Q: The target is a DinB family protein from a Chloroflexota bacterium.

Target sequence: MYPLPVTAAPTAAALDERLTRLAEAREALLDALEGLDQARFVRRPPDPAAEGDRRWSIREVLWHVADSDRCWRGWIEGALRGEGVTRFHGVRRPAHLNTLPQLIESLEEQRAATLALLGGLDEDADLTTRRPTPSHDRSVLEALDHLTSHDREHAEQIAALAALPPGEER

Starting nanobody, numbered sequentially: QVQLQESGGGLVQAGGSLRLSCAASGNISSFFIRGWYRQAPGKEREFVAGIIRSATRYADSVKGRFTISRDNAKNTVYLQMNSLKPEDTAVYYCAAGYTYLVPKYWGQGTQVTVSS

Computed backbone of the complex, before any changes:
Amino acid sequence: MYPLPVTAAPTAAALDERLTRLAEAREALLDALEGLDQARFVRRPPDPAAEGDRRWSIREVLWHVADSDRCWRGWIEGALRGEGVTRFHGVRRPAHLNTLPQLIESLEEQRAATLALLGGLDEDADLTTRRPTPSHDRSVLEALDHLTSHDREHAEQIAALAALPPGEER
Amino acid sequence: QVQLQESGGGLVQAGGSLRLSCAASGNISSFFIRGWYRQAPGKEREFVAGIIRSATRYADSVKGRFTISRDNAKNTVYLQMNSLKPEDTAVYYCAAGYTYLVPKYWGQGTQVTVSS
Repeated sequence: MYPLPVTAAPTAAALDERLTRLAEAREALLDALEGLDQARFVRRPPDPAAEGDRRWSIREVLWHVADSDRCWRGWIEGALRGEGVTRFHGVRRPAHLNTLPQLIESLEEQRAATLALLGGLDEDADLTTRRPTPSHDRSVLEALDHLTSHDREHAEQIAALAALPPGEER
Repeated sequence: QVQLQESGGGLVQAGGSLRLSCAASGNISSFFIRGWYRQAPGKEREFVAGIIRSATRYADSVKGRFTISRDNAKNTVYLQMNSLKPEDTAVYYCAAGYTYLVPKYWGQGTQVTVSS
């Protein structure tokens, strides 16, 4: 009987792969914002019965993406201490953050802080043990996979909102 | 508040080698994408090579000839350019940011000239 191989892809290589995919997903999100004017940035979808995030303007989507990065960064810090949380506490968009350039700055600020946290980790940091999240248990690597899919999903939402014809907003 | 400074450009014969350096100052994460771009006379600026942590990405035109690397202790990124061709002649810019497509910070550029 042939022995099974010892499993352990280096966690350093796994982190590099996630960082590449995270950067690519952010590029898709930023591409969806190209050429937007202020009116398209703040208009809401026309369906008055839409609920949850389906009611959001692109401005609300971008704030949600920035705030999610903050929340997941806080979760990552806790997970590295062996903790988990089952509830995130979002922050409302500050009233002075209104324009596309300001919201892009907010996105970049939160992502920079997340990347700074990851850059400060030892090569032996625990990226693979699963801890509680608001939905299901995740490792740090799986949280980065979630941030990647989150950016891609909202890139699609932004593209759809940007494509709405003039005069179809509420 | 991030400043990037290139060095190592110059004149070299075809087939030769050069090493470019890009030192960063200010508050920059080692997880920023650091990259090299170039602009030849009469052409648009194009991506050459980039690195995030230790994952690298290269333009097809330089694969196998150029190598990007970093020294986190010195906050410096390098571009080793081997087997240089006249078509590699350009101003080379280093850059840093959160994506390869939209760098946030740019250096001043360094001239690389490859003679036949």

A: Every structure and binding effect here is a computed prediction, not a measurement.

Q: Is the nanobody swap pair I52G+T99R likely to hurt the interaction? I52 in CDR2 rests on target L19, while T99 in CDR3 grazes target R26, E27 and L30.

A: Yes, it likely hurts, so the starting design stays. No reliable binding pose emerges. Glycine removes a hydrophobic contact and arginine may crowd the interface, but either could be responsible.

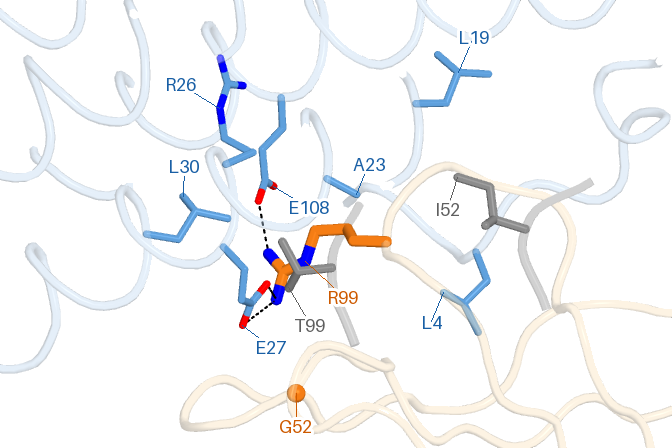
I52G+T99R near target L19, R26, E27 and L30, with old side chains gray, new ones orange and target residues blue. Each close-up shows one of several predicted models, with close polar atoms joined by dashes; the description keeps to bonds found in a majority of the models.

Q: Does T99S alone, at that same light contact, improve predicted binding, or is it a liability?

A: It's a predicted liability, and is dropped. The pose becomes uncertain. Serine keeps the hydroxyl but lacks threonine's methyl, which may fill a small space or steady the loop.

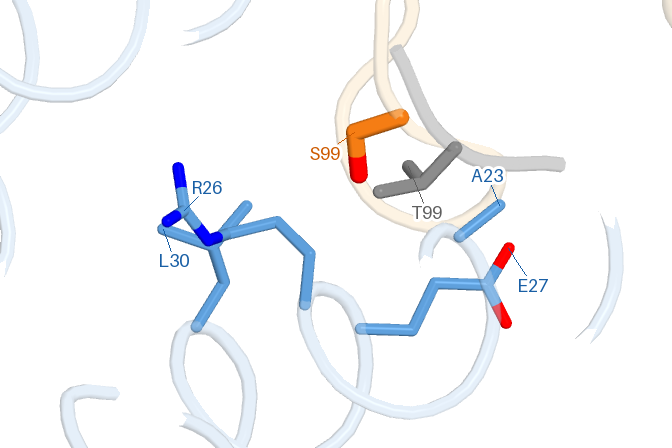
T99S beside target A23, R26, E27 and L30.

Q: Is predicted binding stronger or weaker with S30G+Y100F? Binder S30 in CDR1 brushes target G119; Y100 lies against target E27 and hydrogen-bonds to it through its backbone.

A: Much stronger, by prediction, making this the best design so far. G30 has no steady contact. F100 keeps the E27 interactions and adds target T20 and A23, while binder R57 gains a salt bridge to target E24. A ring without a hydroxyl may suit that patch better, though the swaps share the credit.

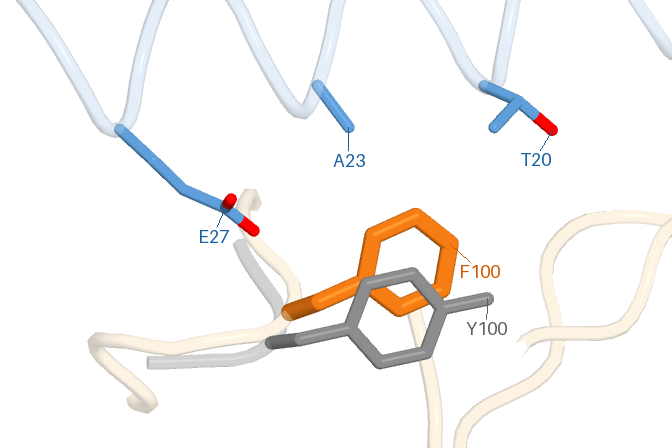
Y100F with target T20, A23 and E27.

Q: Is R53S likely to hurt? This CDR2 arginine lies along target L15 and L19 and forms a salt bridge with D16.

A: Yes, it likely hurts badly, so R53 stays. The variant has no dependable pose. Serine probably fails twice over, offering neither a charge for the aspartate nor a long stem to cover the leucines.

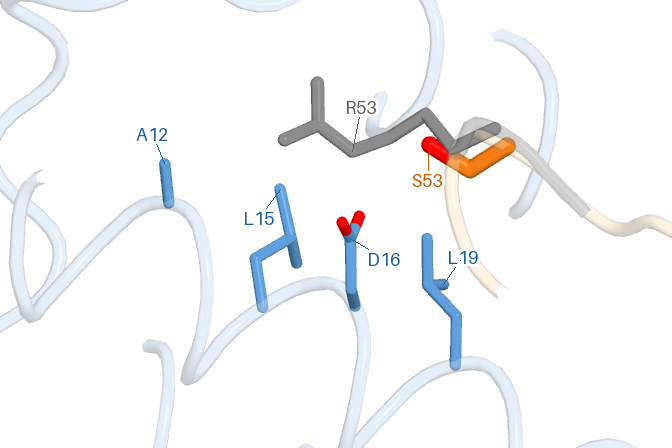
R53S overlaid on the earlier pose, near target L15, D16 and L19.

Q: Does R57K+T99W help, or is it a liability? R57 in CDR2 pairs with target E24 and E27, and T99 now sits against target R26 and E27.

A: It's a serious predicted liability, and is discarded. The model cannot place the binder with confidence. Lysine preserves the charge, so tryptophan's bulk is the likelier culprit, though this round doesn't separate them.

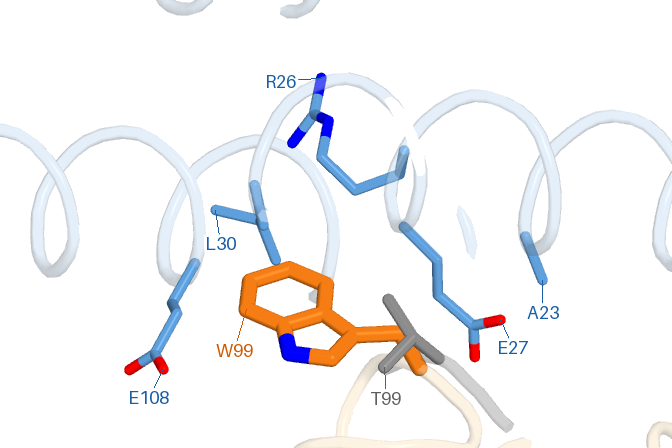
T99W near target R26, E27 and L30.

Q: Stronger or weaker for Y98F+L101F in CDR3? Y98 contacts target E108, A112 and L115; L101 rests on target E27 and makes a backbone hydrogen bond to it.

A: Weaker in the prediction, so neither is kept. F98 contacts target E108 and R111 instead, and F101 retains the E27 interactions. Binder K104 gains contact with target E108, but R57 loses its bridge to E27. The lost contacts may outweigh the new ones.

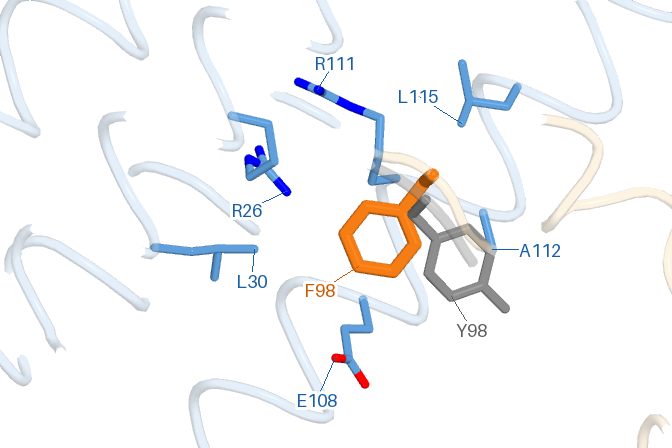
Y98F with target E108, R111, A112 and L115.

Q: Would I33F+R57A hurt? I33 in CDR1 only skims target A23, and R57 bridges to target E24 and E27.

A: Yes, a large loss is expected, and both are dropped. No convincing pose remains. Alanine cannot pair with the glutamates, and phenylalanine may not fit at 33; either could explain it.

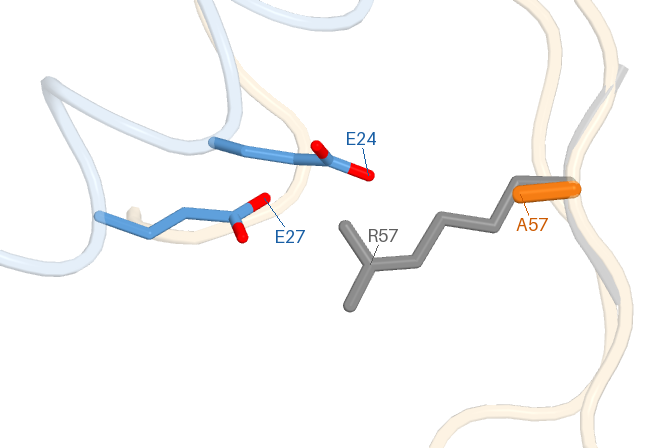
R57A overlaid on the earlier pose, near target E24 and E27.

Q: Is Y98S an improvement or a liability? It removes the ring lying on target E108, A112 and L115.

A: It improves predicted binding and is carried forward. S98 only grazes target R111 and L115, but binder F31 gains contact with target A112, and binder F32 with G119. Removing the ring plausibly lets CDR1 settle against that helix.

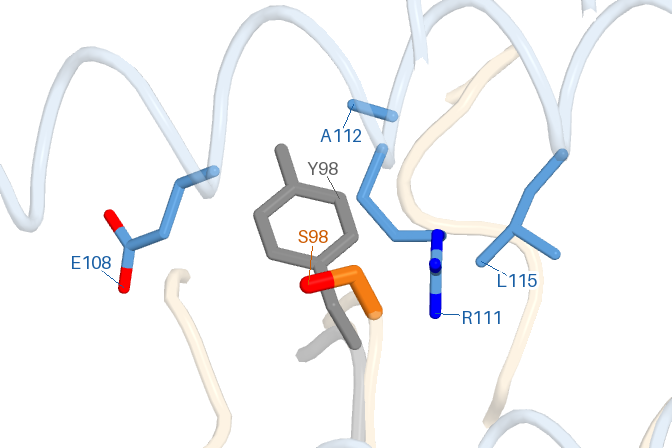
Y98S beside target E108, R111, A112 and L115.

Q: Stronger or weaker with T99R by itself, replacing the threonine against target R26 and E27?

A: Much weaker, as modelled, so T99 stays. R99 contacts target E27 and L30 and forms a salt bridge with E108, but the pose shifts. Binder F31 leaves target A112, V102 leaves L30, and K104 loses its own bridge to E108. The new charge pair seems to cost more than it brings.

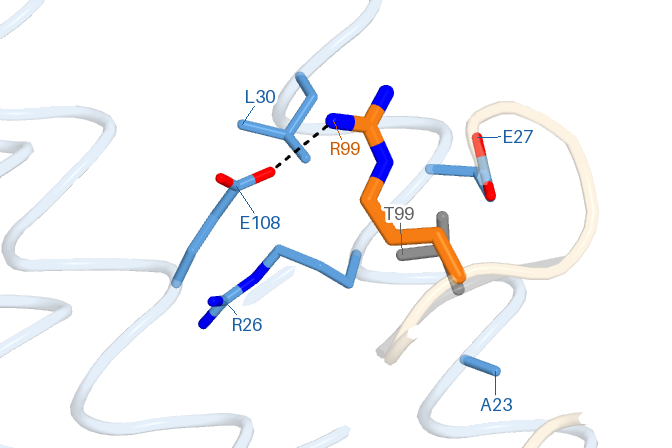
T99R among target R26, E27, L30 and E108.

Q: Is S29L+L101Y likely to hurt? S29 in CDR1 brushes target A116, and L101 has its packing and backbone bond with target E27.

A: Yes, it likely hurts, and is set aside. Binder L29 packs against target A116, Y101 keeps the E27 interactions, and R57 gains contact with target E24. These contacts don't explain the decline.

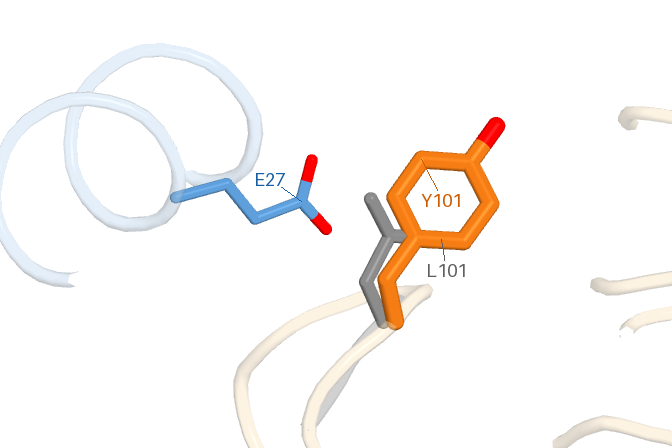
L101Y beside target E27.

Q: Does F32I+R57K improve things, or is it a liability? F32 in CDR1 rests on target G119, and R57 currently bridges to target E27.

A: It improves computed binding, giving a new best design so far. I32 packs on target L115, and K57 pairs with target E24. The target's leucine may offer better hydrophobic packing than its glycine, though neither swap is tested alone. Lysine is evidently tolerated here, which points further toward tryptophan in the earlier R57K+T99W loss.

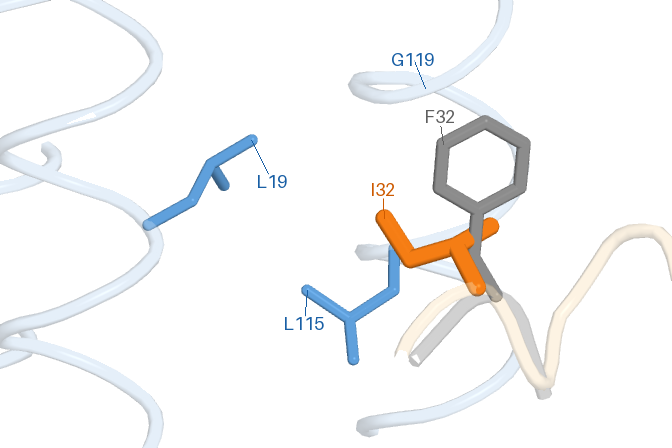
F32I with target L19, L115 and G119.

Q: Stronger or weaker for F100S? F100 covers target T20 and A23, with its backbone bonded to E27.

A: Far weaker by prediction, so F100 stays. The binder no longer docks convincingly. Serine could still make the backbone bond, suggesting that the ring's cover over those small residues is what matters.

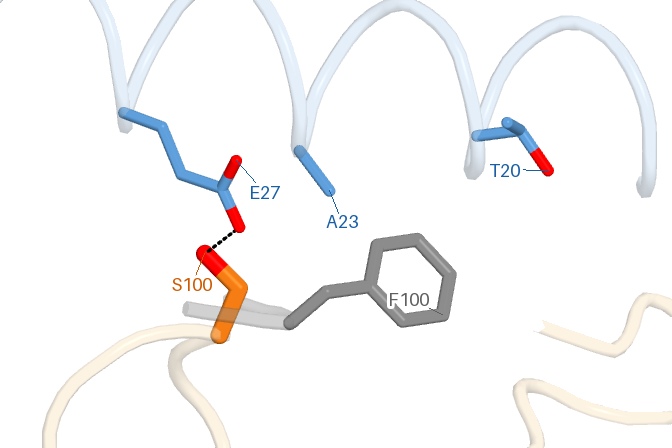
F100S near target T20, A23 and E27.

Q: Would I33F+K104E hurt? I33 skims target A23, while K104 in CDR3 lies against target E108 in a salt bridge.

A: Yes, it likely hurts a great deal, and neither is kept. The pose is unreliable. Glutamate facing glutamate should repel, but I33F appears in an earlier large loss too, so charge may not be the whole story.

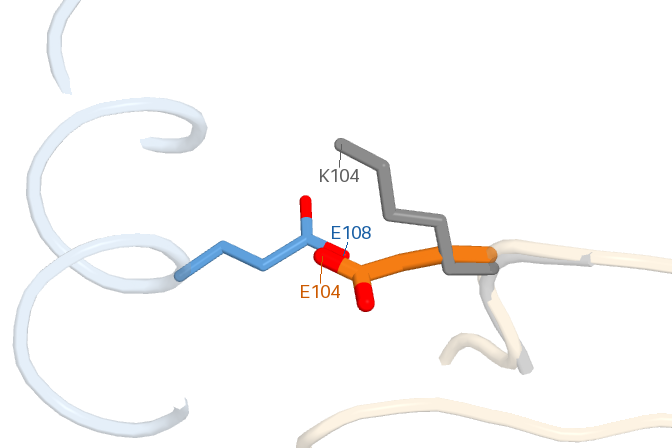
K104E overlaid on the earlier pose, facing target E108.

Q: Is S98V an improvement or a liability? S98 makes only glancing contact with target A23, R111, A112 and L115.

A: It improves predicted binding and joins the best design so far. V98 packs against target R111, A112 and L115. Compact and nonpolar, valine seems to fill space that serine leaves open without a ring's crowding.

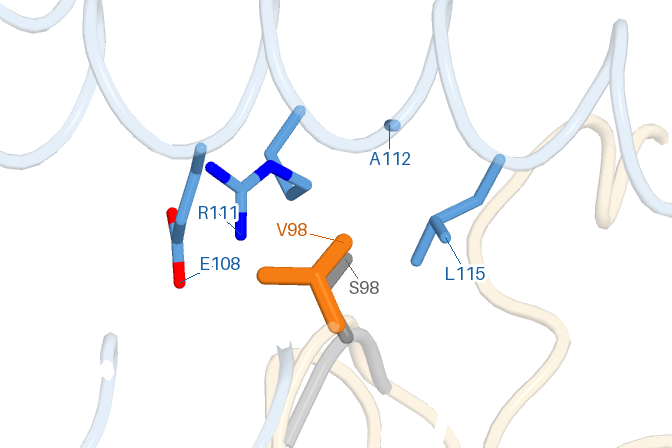
S98V with target R111, A112 and L115.

Q: Stronger or weaker for V98Y+T99S? V98 sits on target R111, A112 and L115, and T99 on target R26 and E27.

A: Much weaker in the model, so both are rejected. Y98 contacts target E108 and A112, and S99 keeps only E27. Binder S54 gains a hydrogen bond to target D16, but F31 loses target A112 and F100 loses T20. Both swaps probably contribute, since earlier single swaps disfavor tyrosine at 98 and serine at 99.

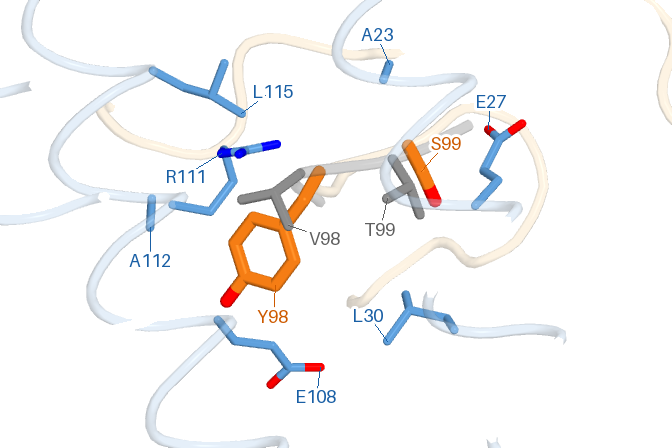
V98Y+T99S near target E27, E108, R111, A112 and L115.

Q: Is I52Y+R53L likely to hurt? I52 rests on target L19; R53 lies across target L15, D16 and L19, bridging to D16.

A: Yes, severely, according to the prediction, and both are dropped. No trustworthy pose is found. Leucine is hydrophobic but cannot pair with D16, and tyrosine may be too large at 52; their effects aren't separated.

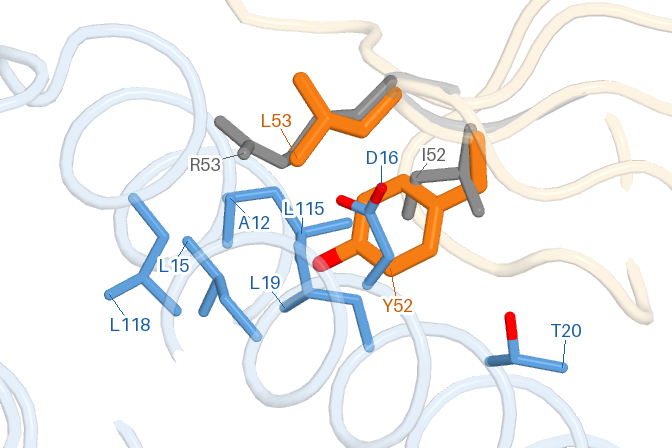
I52Y+R53L overlaid on the earlier pose, near target L15, D16 and L19.

Q: Does G30S help, or is it a liability? Binder G30 now lightly touches target A112, L115 and A116.

A: It's a predicted liability, so glycine stays. S30 packs on target A112, and binder I33 gains target L115, so the contacts don't account for the loss. Glycine may permit a closer approach or a better loop shape.

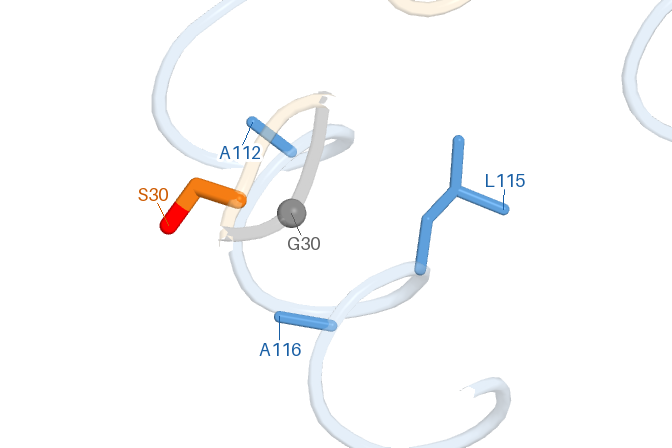
G30S beside target A112, L115 and A116.

Q: Stronger or weaker for G30L+F100E? G30 grazes target A112, L115 and A116, while F100 covers target T20 and A23 and bonds to E27 through its backbone.

A: Far weaker, as computed, and neither is kept. The binder has no clear placement. Leucine may crowd the helix, while glutamate removes the ring and puts negative charge near target E27. Either could be enough.

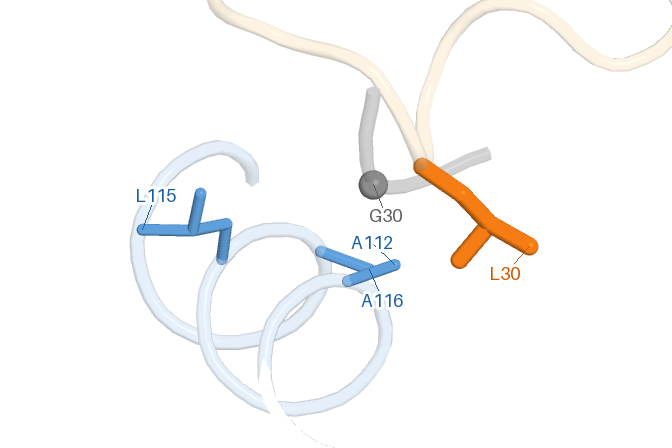
G30L overlaid on the earlier pose, near target A112, L115 and A116.

Q: Which design comes out best overall?

A: The one carrying S30G+F32I+R57K+Y98V+Y100F. It is predicted to bind far better than the start, with a confidently modelled interface.

Its sequence: QVQLQESGGGLVQAGGSLRLSCAASGNISGFIIRGWYRQAPGKEREFVAGIIRSATKYADSVKGRFTISRDNAKNTVYLQMNSLKPEDTAVYYCAAGVTFLVPKYWGQGTQVTVSS

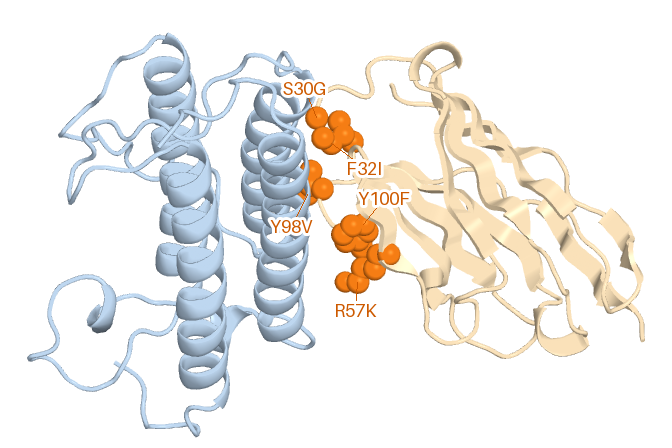
The final complex, with the target pale blue, the binder pale orange and side chains that differ from the start as orange spheres.

Q: What does this target want from a binder?

A: The predictions favor close nonpolar packing on its helices, with positive charges meeting its acidic residues. Binder R53 pairs with target D16 while covering L15 and L19, and binder F100 lays a ring over target T20 and A23. Serine at either position brings a large predicted loss. Binder K57 and K104 pair with target E24 and E108, though their individual importance is less certain.

Elsewhere, modest size is favored: valine at 98 against target R111, A112 and L115, threonine at 99 against target R26 and E27, and glycine at 30. Binder F31, I32, I52 and V102 add hydrophobic contacts with target A112, L115, L19 and L30, respectively, while the backbone at binder 100 and 101 hydrogen-bonds to target E27.

The predictions argue against bulk at 98 or 99 and, from paired swaps only, against rings at 33, 52 or 101 and acidic residues at 100 or 104. They also discourage chasing a new contact that displaces established ones.